# Side-chain recognition between a minibinder and RecO

The target was the DNA repair protein RecO from Eubacteriaceae.

Target sequence: MQLFKTSGIVIRQVNFGESNKIVTVLTRDKGKIQAVARGARKTKNSLMPATQLFCYSNFIFYQGKSMIYINQVELREAFYNLRVNLEKLTYASYLLELVNTITQENEKEEKIFLLLAHTLKHMAYSSDINDDLITLAFQIKLIAMSGYAPHLNDCVSCGNPLSEKIKMSAKMGGILCPQCFHFDTFAMGLNQEARKVLLFLLYQPLYKLIELTISKETIKKLLRVMNTYISICLEKPFHSLNFLKTIEGNQKMNNNY

Starting minibinder sequence: MTKEQKELLKFQEYLLQAFKNHKAGHRVLVKTDGKNAKLYRRYIRSINREMKRLRGLMEEVRQ

The predicted pose of the binder on its target:
């Protein structure tokens, strides 16, 4: 019997058999682990509260012959505010989906773990920062940590200084000037304000997001641009943010609710 | 349903399952951490409201 200890955040869960779950845990120091949580669907089971999505917990794992099992779990942080609101749950689920896609099994990704933990904390506890902006900051920081940081300072193709009219190219990995738009006909248009925001978000820590003055329209455009950038870099679509548009549409229709 | 509507519904079902799991977890905590039971019951009520809201949105997609 081989036991090992690590802390981690539950980033994915699926039902397994009648009363069990398989959870995916992004650990601080042991990489991404899939483990069986036995009886975690039973109301009296002690693993149930600490094996939920978003939970940051201390784990004792048991390495079986073919599978890893959770032997013990101690909850450290539950991020309860993410669980009681549909919008928060949607944003947080998007972050987990990105992390699960980018990280590989058993590869140490402490920087990604810390980024996720800090982002979830801000999303759960910082009521004065727009969740779209928190998500946008996460998008660009995460993709940069994965080796796909967009080139933002000049034209990624020719190196010329940027004019007011620019586009973001996932294919070329950065900003294109007008003379180079032909290299990526799917590149998405931006203005200099949007570019400067991306540059700020790439290099500044999350606690500085309160310092940004930016329209909601610009943030929403950038979320779409960065989701497309990430989808092309990772060769996978991410549809979670589309649901937020549906929620917003219904809220506008139900203002007199 | 279109491909986009099917994908949206899959995501909504995933969220609904996440709410169910969170509610079940809080029900355990009501029993095992009784000093905070009032807080956990408040969370359960909030989750029930959000689940009703989500089911309504899912019904609109199926139509």
């Amino acid at each position: 019997m081989q036991l090992f200890k690590t802390s981690g955040i539950v980033i994915r869960q699926v039902n397994f058999g009648e009363s069990n779950k398989i959870v995916t845990v992004l650990t601080r120091d042991k990489g991404k682990i899939q483990a069986v949580a036995r009886g975690a669907r039973k109301t009296k089971n002690s693993l149930m509260p600490a094996t939920q999505l978003f939970c940051y917990s201390n784990f004792i794992f048991y390495q079986g012959k073919s599978m890893i099992y959770i032997n013990q779990v101690e909850l450290r942080e539950a991020f309860y505010n993410l669980r009681v609101n549909l919008e928060k749950l949607t944003y947080a689920s998007y972050l987990l989906e990105l992390v699960n896609t980018i990280t590989q099994e058993n590869e140490k990704e402490e920087k990604i773990f810390l980024l996720l933990a800090h982002t979830l904390k801000h999303m759960a506890y910082s009521s004065d920062i727009n969740d779209d902006l928190i998500t946008l900051a996460f998008q660009i920081k995460l993709i940069a940590m994965s080796g796909y940081a967009p080139h933002l300072n000049d034209c990624v193709s020719c190196g010329n200084p940027l004019s007011e009219k620019i586009k973001m190219s996932a294919k070329m990995g950065g900003i294109l000037c007008p003379q180079c738009f032909h290299f990526d006909t799917f590149a998405m248009g931006l203005n200099q304000e949007a570019r400067k925001v991306l540059l700020f978000l790439l290099y500044q820590p999350l606690y500085k997001l309160i310092e940004l003055t930016i329209s909601k329209e610009t943030i929403k455009k950038l979320l779409r641009v960065m989701n497309t950038y990430i989808s092309i870099c990772l060769e996978k679509p991410f549809h979670s943010l589309n649901f937020l548009k549906t929620i917003e549409g219904n809220q506008k229709m139900n203002n007199n609710y | 349903m279109t491909k986009e509507q099917k994908e949206l519904l899959k995501f909504q079902e995933y969220l609904l399952q996440a709410f169910k799991n969170h509610k079940a977890g809080h029900r355990v905590l009501v029993k095992t951490d009784g000093k905070n039971a009032k807080l956990y019951r408040r969370y359960i009520r909030s989750i029930n409201r959000e689940m009703k809201r989500l089911r309504g949105l899912m019904e609109e997609v199926r139509q």

All structures and binding outcomes described here were predicted by computation, and none was measured.

## E50H

Computed binding went up with E50H, in the binder's second helix. The glutamate had rested against target N85 and hydrogen-bonded to the backbone of target L86, but its negative charge lay close to that of target E87. Histidine preserved the packing and the hydrogen bond and also leaned on L86, while nearby binder S46 gained a hydrogen bond to the backbone of target V84. Relief of charge repulsion was a likely source of the gain. This mutant became the baseline.

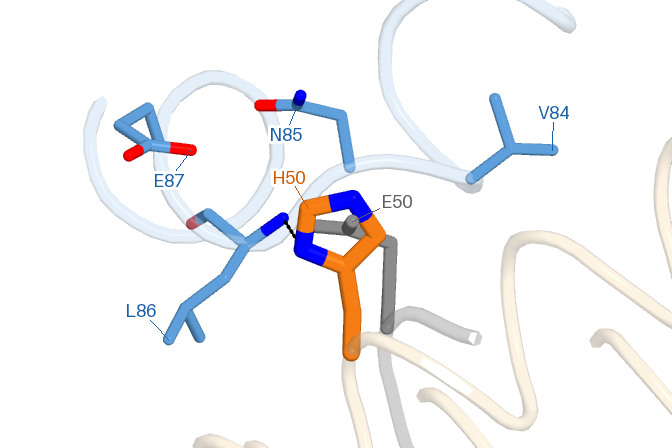
E50H is shown with the old side chain in gray, the new one in orange, and target V84, N85, L86 and E87 in blue. These views use one predicted model apiece and draw its polar contacts as dashes; the description keeps to bonds found in a majority of the models.

## L15T

L15T, in the first helix, sent computed binding far down. Leucine had spanned target L89 and F243, whereas threonine reached only L89, and binder A18 lost its own contact with that residue. A shorter side chain bearing a hydroxyl was probably a poor match for this hydrophobic surface. The baseline kept its leucine.

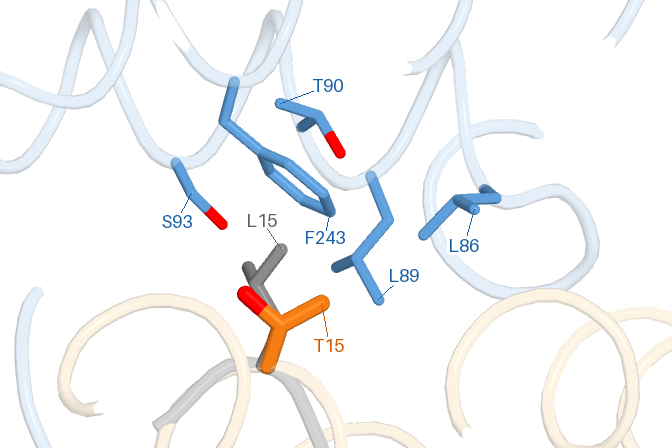
L15T is shown among target L86, L89, T90, S93 and F243.

## F19V

With F19V in the first helix, computed binding fell steeply. The phenyl ring had lain against target N85, L86 and L89, but valine only grazed L89. Binder F11 also came away from target T90 and S93. Although valine preserved the hydrophobic character of the position, it appeared too small to fill the space the ring had occupied.

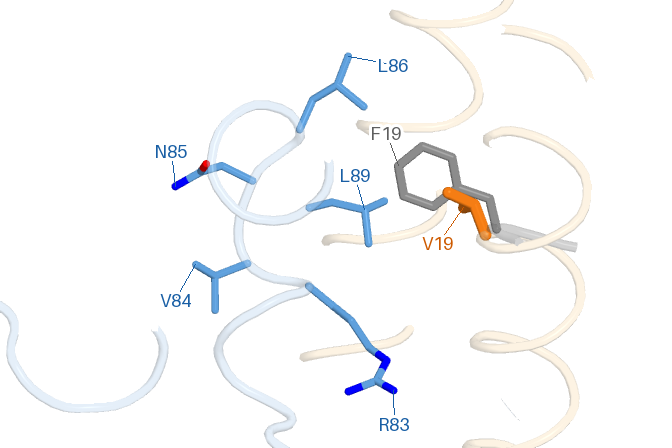
F19V is shown beside target R83, V84, N85, L86 and L89.

## H50S

The second-helix mutation H50S left computed binding about level. Serine gave up the histidine's packing against target N85 and L86, but retained the hydrogen bond to the L86 backbone and added one to the backbone of target V84. That a small neutral residue served as well suggested that the earlier gain owed more to removing the carboxylate than to adding a ring. H50 stayed in the baseline.

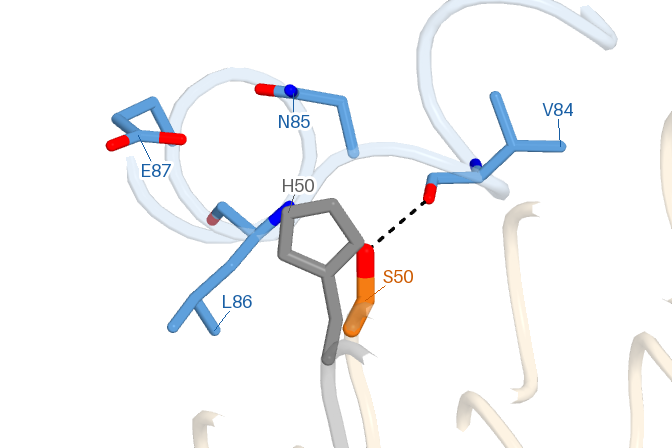
H50S appears with target V84, N85, L86 and E87.

## Y14I

Computed binding went down when Y14I was made in the first helix. Tyrosine had rested on target L53, while isoleucine found no lasting contact with RecO. The shorter, branched side chain presumably lacked the reach of the aromatic ring, and the mutation was set aside.

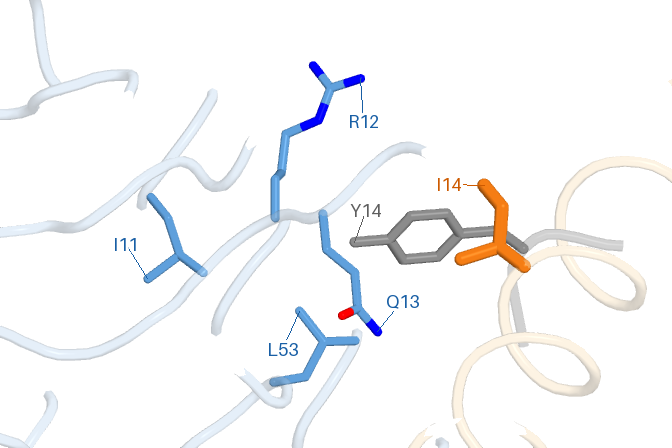
Y14I is drawn with target I11, R12, Q13 and L53.

## K31R

K31R, in the first helix, made no appreciable difference to computed binding. Lysine had had no steady partner on the target, and arginine formed a hydrogen bond to the backbone of target T43. Such a bond may scarcely repay the cost of displacing water and restraining a long, flexible side chain. The baseline was unchanged.

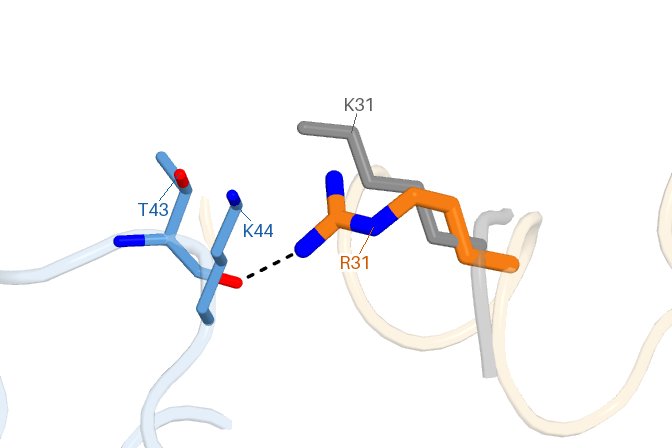
K31R is shown near target T43 and K44.

## F19Y

The first-helix mutant F19Y showed a large drop in computed binding. Tyrosine hydrogen-bonded to the backbone of target R83 and N85 and still touched target L89, but it lost the phenylalanine's packing against N85 and L86. Elsewhere, binder A18, V28 and I47 parted from target L89, T43 and V84, respectively. Accommodating the hydroxyl seemed to disturb more packing than the new hydrogen bonds could compensate for.

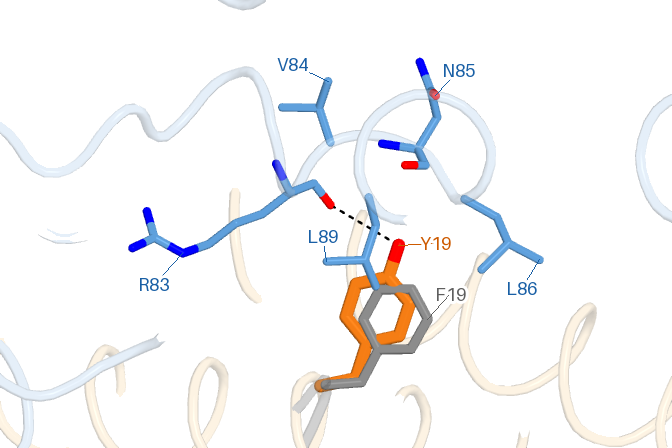
F19Y appears among target R83, V84, N85, L86 and L89.

## F19E

F19E, at the same position, brought computed binding down sharply. Of the ring's partners on the target, glutamate retained L89 and lost N85 and L86. Placing a carboxylate among nonpolar groups probably carried a heavy desolvation cost. Together with the valine and tyrosine mutants, this pointed to a site that favored a large, wholly nonpolar side chain, and F19 remained in place.

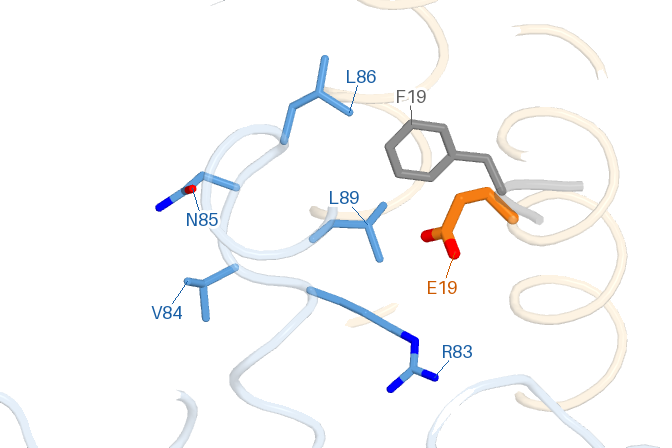
F19E is drawn with target R83, V84, N85, L86 and L89.

## S46Y

In the second helix, S46Y lowered computed binding. The serine's hydrogen bond to the backbone of target V84 gave way to ring packing against the same residue. Binder N21 also lost touch with target Q13, and binder H22 with target F54. The bulky ring may have nudged the rest of the interface as well as costing a polar contact, and it was not carried forward.

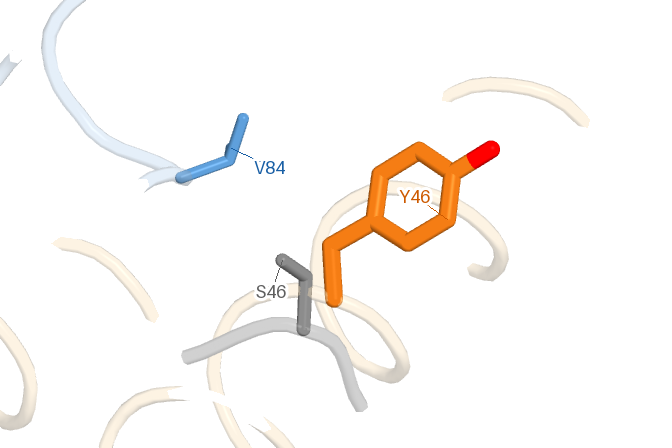
S46Y is shown next to target V84.

## R53L

Computed binding dropped far below the baseline with R53L, in the second helix. Arginine had lain along target L86 and formed a salt bridge with target E87. The mutant was modelled in a different placement on RecO, where the new leucine met target Y203, outside the original site. The salt bridge may have helped to fix the binder's orientation, although the rearrangement made it hard to assign the loss to any single contact. Arginine was retained.

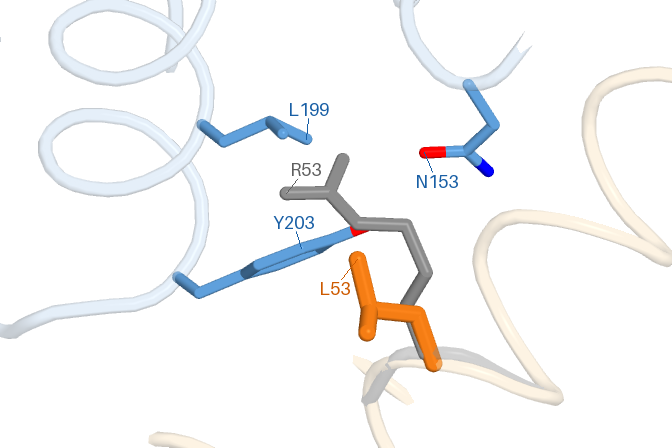
R53L is shown with target N153, L199 and Y203, the old binder being superimposed on the new pose.

## E60K

After E60K, near the end of the second helix, computed binding stayed much the same. Glutamate had made no persistent contact with RecO, and lysine merely brushed target N250. The position seemed too peripheral for even a charge reversal to matter, and the baseline kept E60.

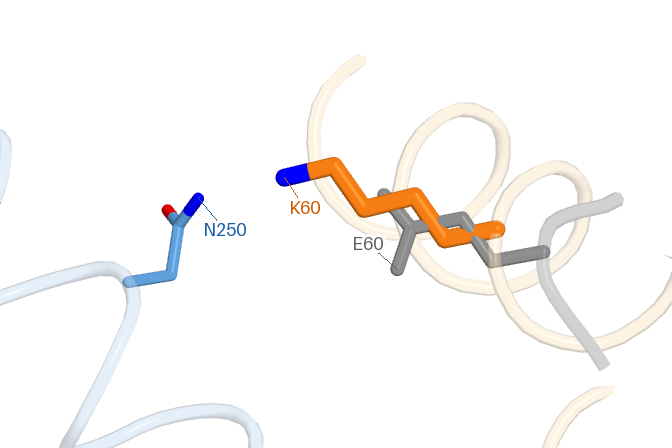
E60K appears beside target N250.

## L15V

The first-helix mutation L15V took computed binding down. Like threonine before it, valine held on to target L89 but fell short of target F243. Binder H22 also lost its backbone hydrogen bond with target Q52. The decline was milder than with the similarly shaped threonine, which suggested that both reach and nonpolar character counted here. The weaker helix preference of these β-branched residues may have contributed too.

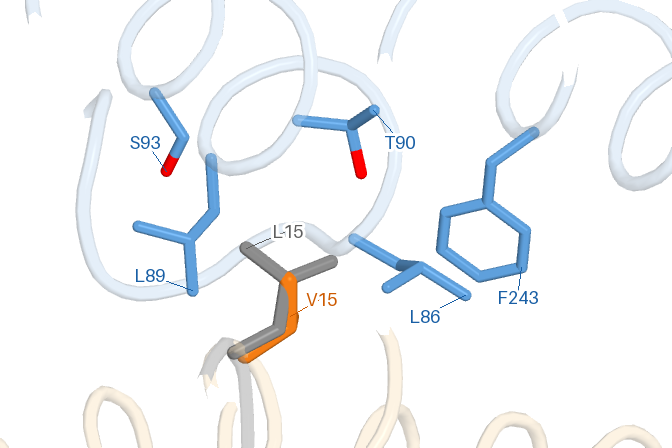
L15V is drawn among target L86, L89, T90, S93 and F243.

## F11L

F11L, in the first helix, raised computed binding. Phenylalanine had contacted target T90, S93, S240 and F243. Leucine stayed against S240 and F243, let go of T90 and S93, and picked up target H239. The contacts alone did not explain the gain, though the smaller side chain may have fitted more easily between the target's helices. The mutation was carried forward, making E50H/F11L the baseline.

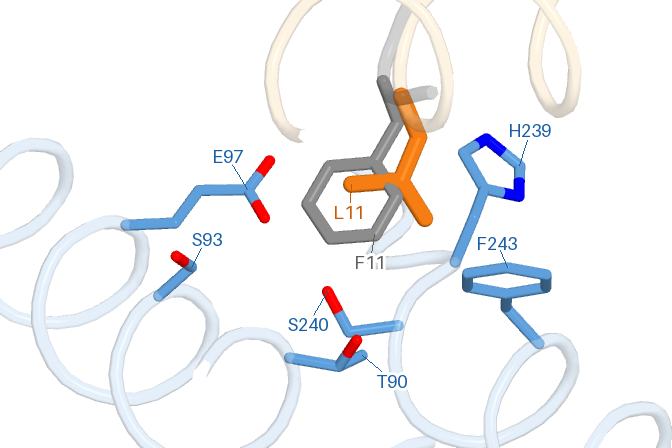
F11L is shown with target T90, S93, E97, H239, S240 and F243.

## H50N

Computed binding held steady when H50N was introduced into the second helix. Asparagine reproduced the histidine's packing against target N85 and L86 and its hydrogen bond to the L86 backbone, and it bonded to the backbone of target V84 as well. Histidine, serine and asparagine thus looked interchangeable, as would be expected if the site called mainly for a hydrogen-bonding group without negative charge. Histidine was kept.

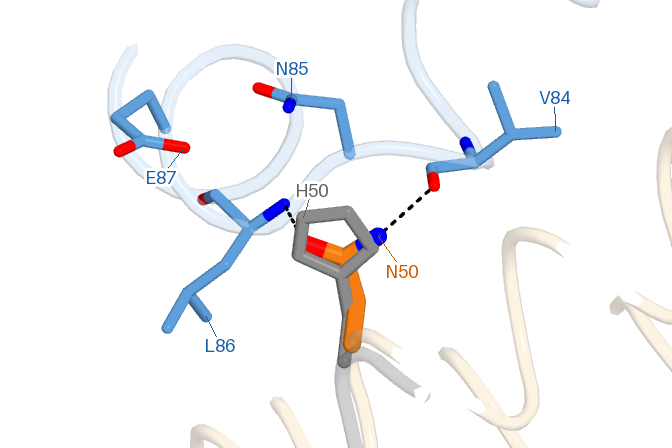
H50N appears alongside target V84, N85, L86 and E87.

## Q12V

With Q12V in the first helix, computed binding declined. Both glutamine and valine touched target F243, so the direct contact offered no explanation. The differences lay with the neighbors: binder L11 lost target S240, and binder L15 lost target T90. A β-branched residue may have subtly altered how this stretch of helix sat on RecO. Glutamine stayed.

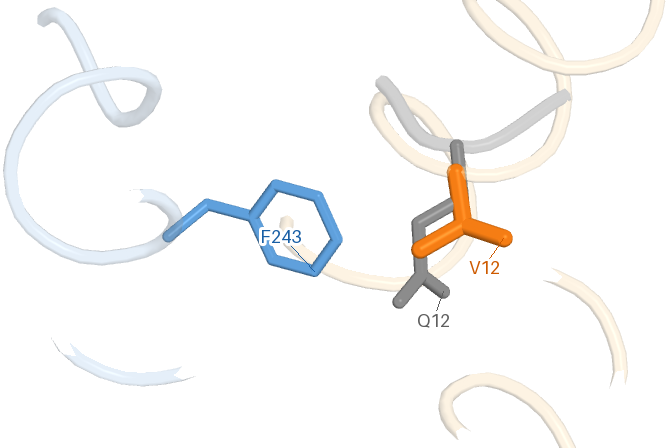
Q12V is drawn next to target F243.

## H26F

The H26F mutation, in the first helix, moved computed binding up. Histidine had touched only target Y80, whereas phenylalanine extended across target Y80, R83 and V84. In addition, binder F19 gained contact with V84 and binder Y40 with Y80. The larger, less polar ring probably covered this patch more completely and knitted the surrounding side chains together. The baseline became E50H/F11L/H26F.

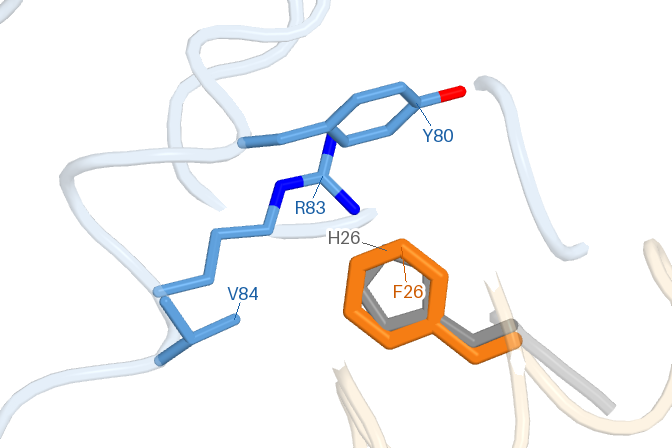
H26F is shown with target Y80, R83 and V84.

## L29M

L29M, in the first helix, left computed binding essentially unchanged. Leucine had contacted target P49 and Y80, and methionine kept only P49. The lost contact may have been dispensable because binder F26, Y40 and Y43 already lay against Y80. The mutation was not adopted.

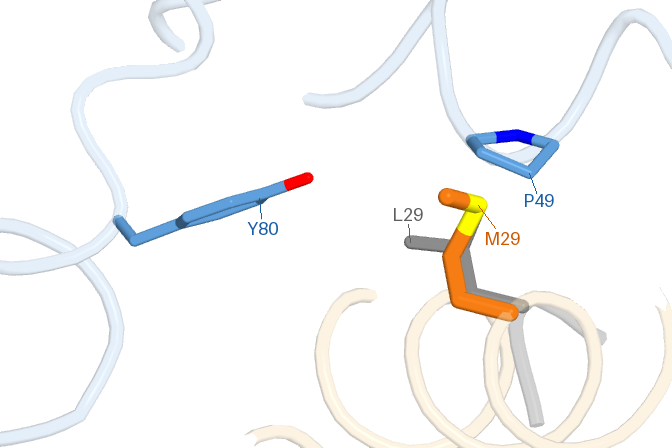
L29M appears with target P49 and Y80.

## The final design: E50H/F11L/H26F

The best design overall carried E50H/F11L/H26F. Its computed binding was far above that of the starting minibinder, and its interface was predicted with confidence.

Final sequence: MTKEQKELLKLQEYLLQAFKNHKAGFRVLVKTDGKNAKLYRRYIRSINRHMKRLRGLMEEVRQ

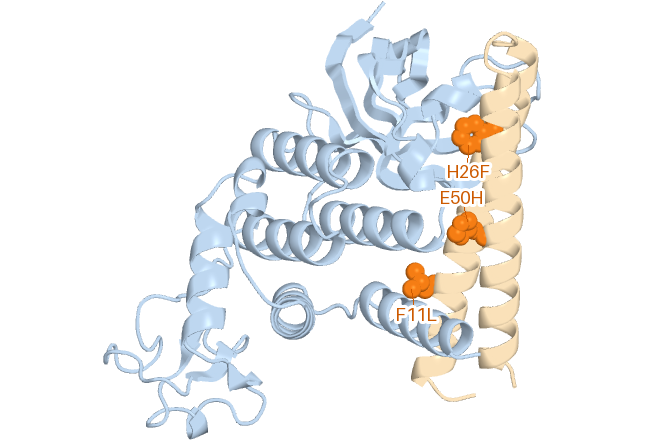
The whole final complex is shown with RecO in pale blue, the binder in pale orange, and the side chains that differ from the start as orange spheres.

## What the predictions favored against RecO

The predictions favored a closely fitted hydrophobic core over target L86, L89 and F243. Binder position 19 did best with phenylalanine, and smaller, hydroxylated or charged replacements were all very costly. Position 15 favored leucine, long enough to bridge target L89 and F243. Greater bulk was not always an advantage, since leucine outperformed phenylalanine at binder position 11. Toward the sides of the interface, phenylalanine at position 26 suited the patch formed by target Y80, R83 and V84, and tyrosine was preferred to isoleucine at position 14, although it had no steady contact in the final model.

Around the target segment from V84 to E87, the models favored compatible charge and hydrogen bonds to the backbone. On the binder this meant arginine at position 53 to pair with target E87, histidine, serine or asparagine at position 50, and serine in preference to tyrosine at position 46.

The changes to avoid, by these predictions, were a negative charge beside target E87, loss of the arginine that paired with it, and short β-branched residues at binder positions 12 and 15. The substitutions tried at positions 29, 31 and 60 were tolerated without benefit. Added hydrogen bonds did not by themselves raise computed binding, and in the core they were no substitute for nonpolar packing.